Designing a nanobody against a DUF2513 domain protein

The target is a DUF2513 domain-containing protein from Methanosarcinaceae, and the sequence used may be just one domain of it.

Target sequence: MNGEYIFDSRKWFLIELLSCLGKIRGITKLQKVVFLGQEELELPKLFQFDEYHYGPYSWDLSDILEDMIITGFVSEKIEYHDDGVIYTYSLANNALEEAGKIGVYIPEGKKHMLIKYSKLPMFAISEFVYQKFVHEGVTS

The binder is a nanobody of 113 residues, numbered sequentially along the chain rather than by an antibody scheme.

Starting sequence: QVQLQESGGGLVQPGGSLRLSCAASGTISSNGARGWYRQAPGKERELVASILPFDIALYAESVEGRFTISRDNVKNTLYLQMNSLKPEDTAMYYCRDRVSRSWGQGTQVTVSS

Predicted starting complex, target first:
């Protein structure tokens, strides 16, 4: 009954999330989308967010994403441009097939809004997250 | 302390329109995120429409194209124009100021022939 699979609900959440988003540009936007999912859409609070210079940040989320890249569940695409490097995250093919079997963490009606958040300009989603984080009980 | 009061609900036939208003008292941010939520009997409260910083509007899929959120920062009032109403839109509608985390008491919208 108690397998490592059951205790790693954060990995399965990320599989569900990336399945509905398709792909996402950068860890910073992923952090903000997950934060809004928990705080605006009342998804399960699987990740702890702490205060940093650029708003709330979850080290657990970053660590788990890195582990999923290393173990082949998440694809990290790197695009080199004259003015910088763009990282894009998506599910690897085998994980995408498994995502169709999991639908526990993100109700279908909330997927639409997560997609909308992921497409917001960075300045808008950043300000929205900042407003929400400041008023969620971060030390006054 | 922000206090929110919704108005404009009522009984309407399918295909009809209503405009909800949410008057705010107290200090409210002119660039703060605000939204409309609804709750039908036996269901969880769901987001209907958001107005985000810089007046970017987002809508739930079920209402996109039919509902319009807007605000008047002079009157401290949030609006929801609801067109082409369907029986599925029947719910108690609540406004929220996300910065202060305040909720209104709700206004009933009933769409029935």

The site on the target is mostly helical. It spans His112 to Glu136, including the loop residue Leu120, and also takes in Glu40 and Leu41. The nanobody meets it with all three binding loops (CDR1, CDR2 and CDR3) and some framework residues.

Every structure and binding effect here comes from computation, not measurement. Each round alters the baseline, meaning the best design so far, and is compared with it.

1. What is the verdict on changing the binder's alanine 33 to glycine? Result: Unfavourable; predicted binding goes down. Ala33, in CDR1, rests against the target's Phe128 and hydrogen bonds to Gln131 through its backbone. The glycine variant has no reliable modelled pose. Removing the methyl group probably costs packing and loosens the loop.

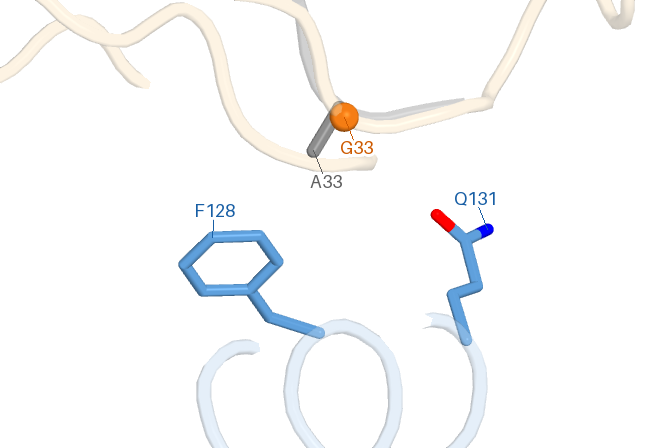
Alanine 33 to glycine beside the target's Phe128 and Gln131, with the old side chain gray, the new one orange and target residues blue. Dashes in these pictures mark polar contacts in a single prediction; the text goes by what most predictions agree on, which may be fewer bonds.

2. Is the leucine 52 to arginine variant worth synthesizing for tighter binding? Result: No, it is predicted to bind worse. Leu52, in CDR2, lies against the target's Leu120 and Phe128. With arginine, the nanobody cannot be placed with confidence, plausibly because this greasy patch offers nothing to offset a charge.

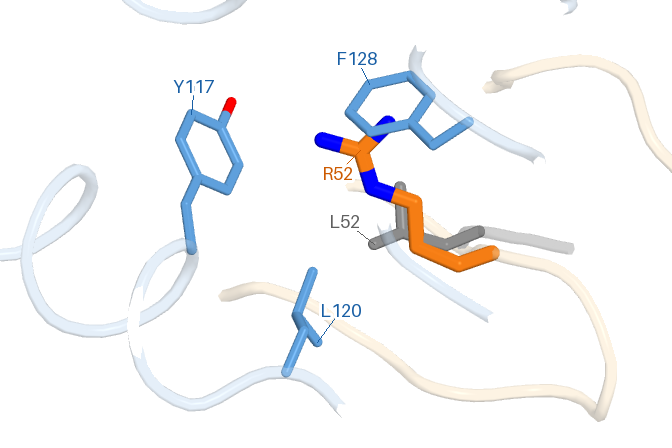
Leucine 52 to arginine, overlaid on the earlier pose, with the target's Tyr117, Leu120 and Phe128.

3. How does binding shift, if at all, with asparagine 31 to serine? Result: The prediction shifts sharply downward. Asn31, in CDR1, hydrogen bonds to the target's Gln131, and the serine variant finds no dependable pose. That bond uses the backbone, which serine shares, so the contact does not explain the loss. Asparagine may help shape the loop.

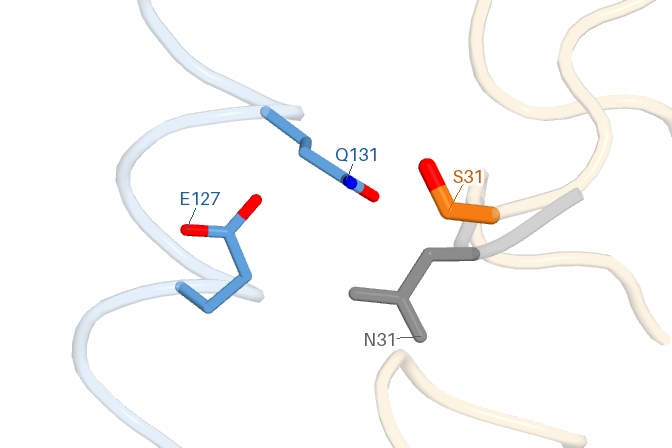
Asparagine 31 to serine near the target's Glu127 and Gln131.

4. Is binding lower or higher after leucine 52 to serine plus proline 53 to valine? Result: Much lower, as modelled. These CDR2 neighbours both touch the target's Phe128, with Leu52 also reaching Leu120 and Pro53 reaching Glu127. The variant's placement is uncertain. Serine removes hydrophobic bulk and valine frees the backbone, but this round cannot apportion the blame.

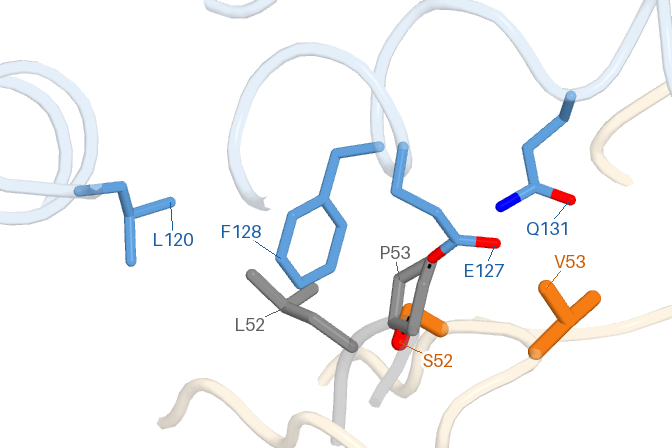
Leucine 52 to serine and proline 53 to valine, with the target's Leu120, Glu127, Phe128 and Gln131.

5. Is the effect of proline 53 to glutamine on affinity positive, negative or null? Result: Strongly negative in the prediction. The binder's proline ring sits against the target's Glu127 and Phe128, whereas glutamine yields no trustworthy pose. A long, flexible, polar side chain may be a poor substitute for a compact ring that also stiffens CDR2.

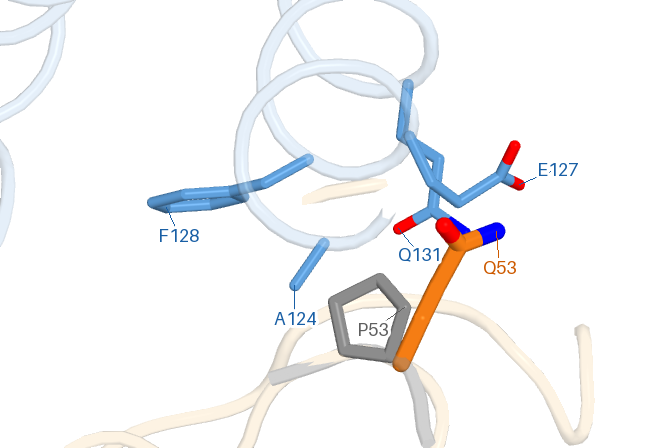
Proline 53 to glutamine, overlaid on the earlier pose, with the target's Ala124, Glu127, Phe128 and Gln131.

6. What verdict does leucine 58 to glutamine earn? Result: Very unfavourable; computed binding falls a long way. Leu58, in CDR2, nestles among the target's Met113, Lys116, Tyr117 and Leu120. No convincing pose emerges with glutamine. It is similar in size to leucine, so the likely problem is a polar amide in largely nonpolar surroundings.

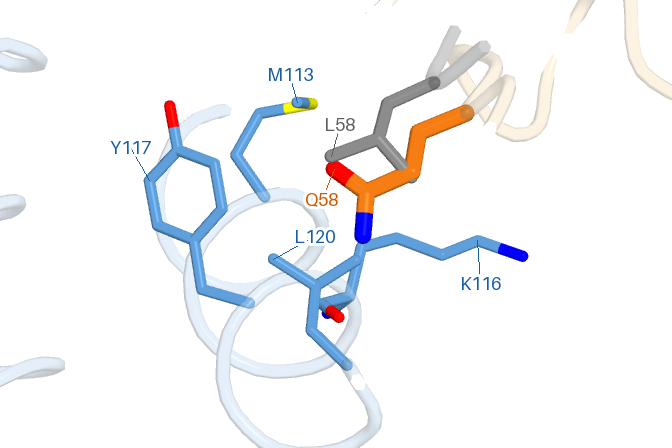
Leucine 58 to glutamine among the target's Met113, Lys116, Tyr117 and Leu120.

7. Is a variant with valine 99 to isoleucine and arginine 101 to glycine worth making? Result: Yes, it is predicted to bind better. In CDR3, Ile99 keeps valine's packing on the target's Gln131 and His135 and its backbone hydrogen bond to His135. Gly101 only grazes His135, giving up arginine's packing there, its hydrogen bond to that residue's backbone and its salt bridge with Glu136. These contacts do not account for the gain, and neither substitution can be credited alone. Both enter the baseline.

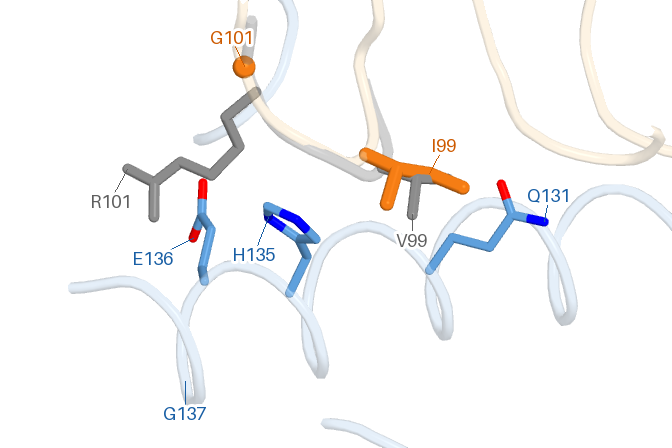
Valine 99 to isoleucine and arginine 101 to glycine, with the target's Gln131, His135, Glu136 and Gly137.

8. Does binding shift with proline 53 to valine plus tyrosine 59 to leucine? Result: Predicted binding hardly shifts, although the pose does. In CDR2, Val53 keeps contact with the target's Glu127 but leaves Phe128. Leu59 lacks tyrosine's backbone hydrogen bond to His112 and merely brushes His112, Met113 and Lys116. The binder's Asn31 and Ile99 lose their backbone bonds, and its Ala33 comes off Phe128. In exchange, its Arg45 forms a salt bridge with the target's Glu42, and its Leu47 meets the target's Leu41 and Met113. Gains and losses seem to cancel, and the baseline stays.

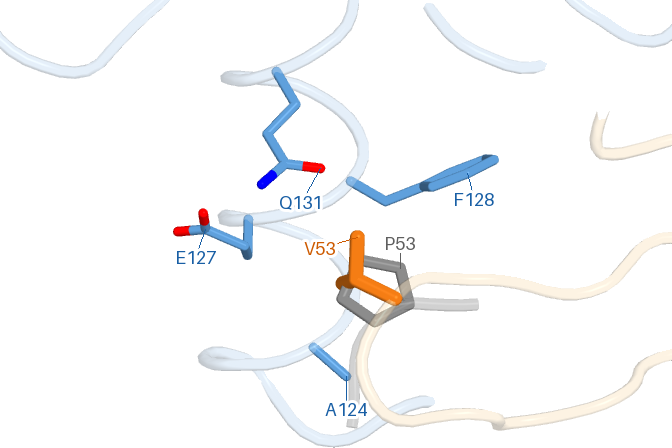
Proline 53 to valine near the target's Ala124, Glu127, Phe128 and Gln131.

9. Is binding lower or higher with proline 53 to arginine and phenylalanine 54 to isoleucine? Result: It is expected to be far lower. In the baseline's CDR2, Pro53 contacts the target's Glu127 and Phe128, while Phe54 covers Phe123, Ala124 and Glu127. The variant has no reliable pose, despite offering Glu127 an opposite charge. Losing either ring could be responsible.

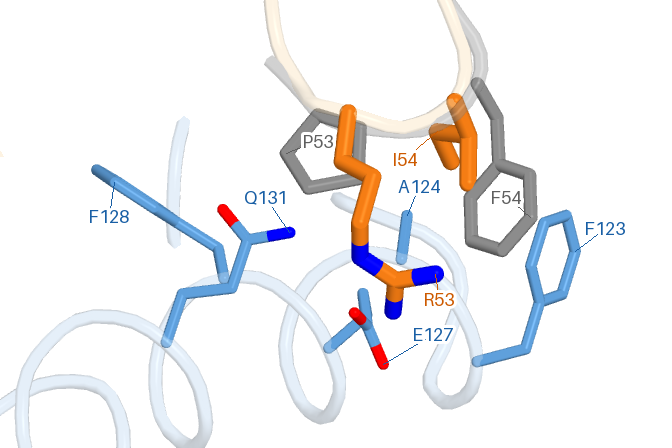
Proline 53 to arginine and phenylalanine 54 to isoleucine, overlaid on the earlier pose, with the target's Phe123, Ala124, Glu127, Phe128 and Gln131.

10. Do leucine 52 to glutamate and isoleucine 99 to tyrosine together have a positive, negative or null effect? Result: Strongly negative for predicted affinity. The binder's Leu52 normally lies on the target's Leu120 and Phe128, and its Ile99 on Gln131 and His135. The variant cannot be positioned confidently. A charge at 52 may be unwelcome, as in round 2, but the bulky tyrosine could also contribute.

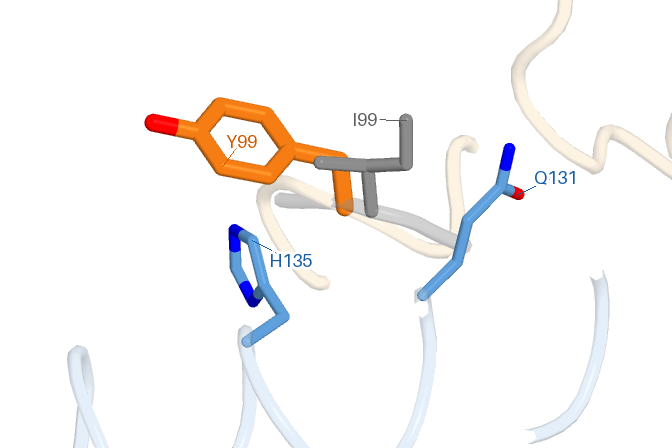
Isoleucine 99 to tyrosine, overlaid on the earlier pose, with the target's Gln131 and His135.

11. What is the verdict on proline 53 to phenylalanine? Result: Unfavourable; modelled binding goes down. Proline's fit against the target's Glu127 and Phe128 gives way to an uncertain pose. Since both glutamine and phenylalanine fare poorly here, and valine held level in one pairing, compactness may matter more than hydrophobicity alone.

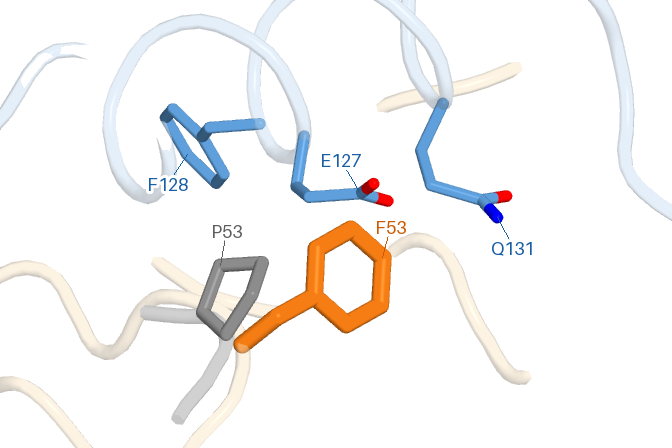
Proline 53 to phenylalanine beside the target's Glu127, Phe128 and Gln131.

12. Is leucine 52 to serine, on its own, worth synthesizing? Result: No, it is predicted to bind far worse. No dependable pose remains, and serine is probably too small and polar to cover the target's Leu120 and Phe128 as leucine does. This substitution could therefore have been enough to cause the drop in round 4.

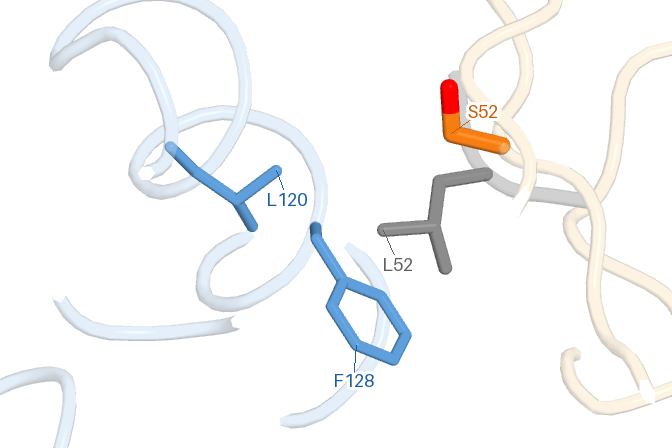
Leucine 52 to serine, overlaid on the earlier pose, with the target's Leu120 and Phe128.

13. Which way, if any, does binding shift with arginine 98 to lysine? Result: The prediction shifts strongly upward. In the baseline's CDR3, Arg98 forms a salt bridge with the target's Glu40. Lysine keeps it and also packs against Glu40 and Phe128. The binder's Tyr37 regains a hydrogen bond to Glu40 seen in the starting design, and its Ile56 reaches Leu120, though Ile99 loses its backbone bond to His135. The slimmer side chain may let the surfaces settle together while preserving the charge pair. Lys98 joins the baseline.

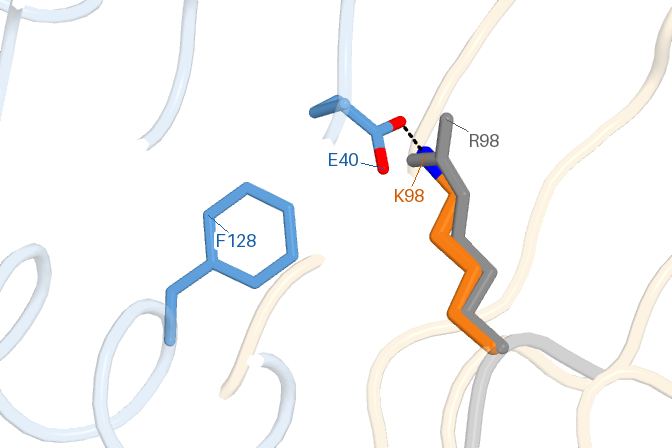
Arginine 98 to lysine with the target's Glu40 and Phe128.

14. Is binding lower or higher after asparagine 31 to lysine and alanine 33 to serine? Result: Lower, by prediction. Both CDR1 positions keep their backbone bonds to the target's Gln131, and Ser33 still touches Phe128 while adding a hydrogen bond to Gln131. Elsewhere, the binder's Tyr37 loses its bond to Glu40, Leu58 parts from Lys116, and Lys98 leaves Phe128. These losses appear to outweigh the new bond, though the two substitutions cannot be separated.

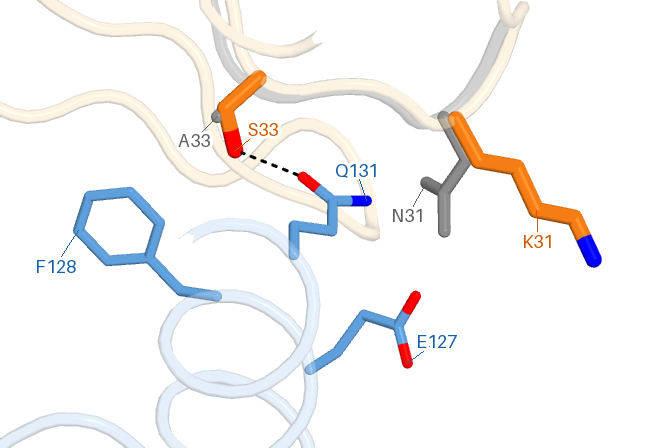
Asparagine 31 to lysine and alanine 33 to serine, with the target's Glu127, Phe128 and Gln131.

15. Is the effect of asparagine 31 to arginine plus proline 53 to alanine positive, negative or null? Result: Computed affinity takes a large negative turn. The baseline holds the target's Gln131 through the backbone of Asn31, and Glu127 and Phe128 through Pro53. The variant gives no credible pose. Both positions have proved sensitive, so either substitution might be the cause.

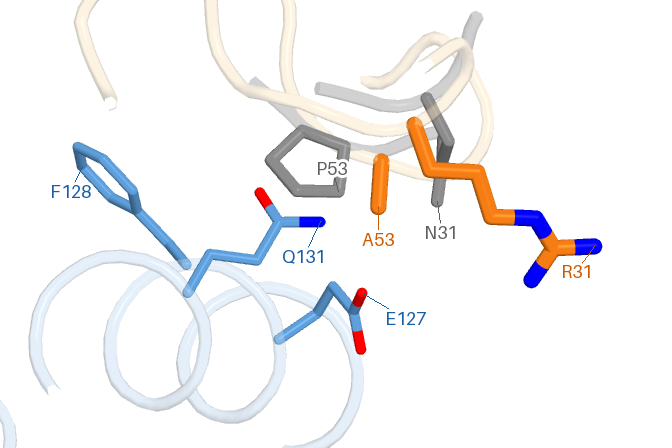
Asparagine 31 to arginine and proline 53 to alanine, with the target's Glu127, Phe128 and Gln131.

16. What verdict goes to glycine 32 to aspartate? Result: Very unfavourable; predicted binding drops steeply. This CDR1 position only skims the target's Gln131, before and after. The binder's Leu47 gains contact with Met113, but its Ile56 leaves Leu120 and its Glu64 loses a hydrogen bond to His112. The local contact explains little; glycine may permit a loop shape that aspartate disfavours.

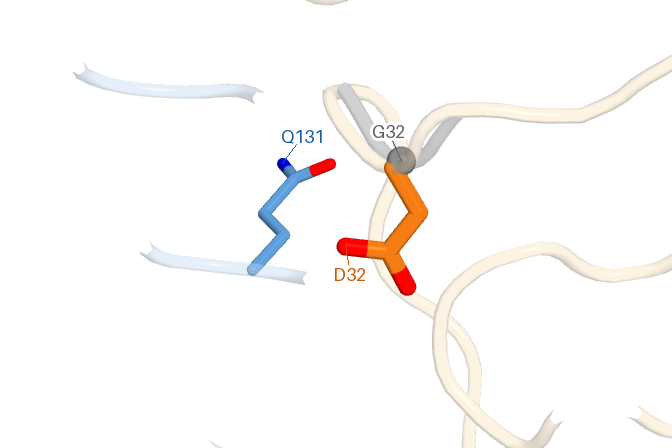
Glycine 32 to aspartate near the target's Gln131.

The best design is the round 13 baseline, carrying arginine 98 to lysine, valine 99 to isoleucine and arginine 101 to glycine. It is predicted to bind far better than the start, and its modelled interface is moderately confident.

Final sequence: QVQLQESGGGLVQPGGSLRLSCAASGTISSNGARGWYRQAPGKERELVASILPFDIALYAESVEGRFTISRDNVKNTLYLQMNSLKPEDTAMYYCRDKISGSWGQGTQVTVSS

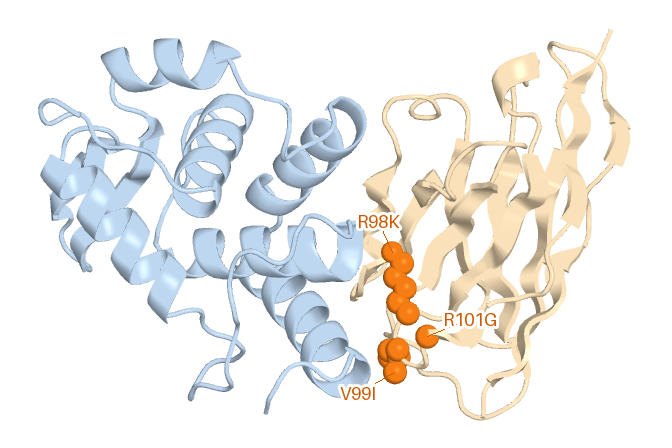
The whole final complex, with the target pale blue, the binder pale orange and side chains that differ from the start as orange spheres.

What does this target want from a binder? The predictions favour a hydrophobic CDR2: Leu52 against the target's Leu120 and Phe128, compact Pro53 against Glu127 and Phe128, and Leu58 among Met113, Lys116 and Tyr117. The binder's Phe54 and Ile56 extend this surface, though neither is tested alone. In CDR1, the predictions favour keeping Asn31, Gly32 and Ala33, where the backbone engages the target's Gln131.

In CDR3, they favour lysine over arginine at 98, paired with the target's Glu40, and isoleucine at 99 together with glycine at 101. Framework residues Tyr37 and Glu64 add polar links to the target's Glu40, His112 and Lys116. The models argue against polar or charged side chains at binder positions 52 and 58, large ones at 53, and assuming that a residue with little side-chain contact is free to change.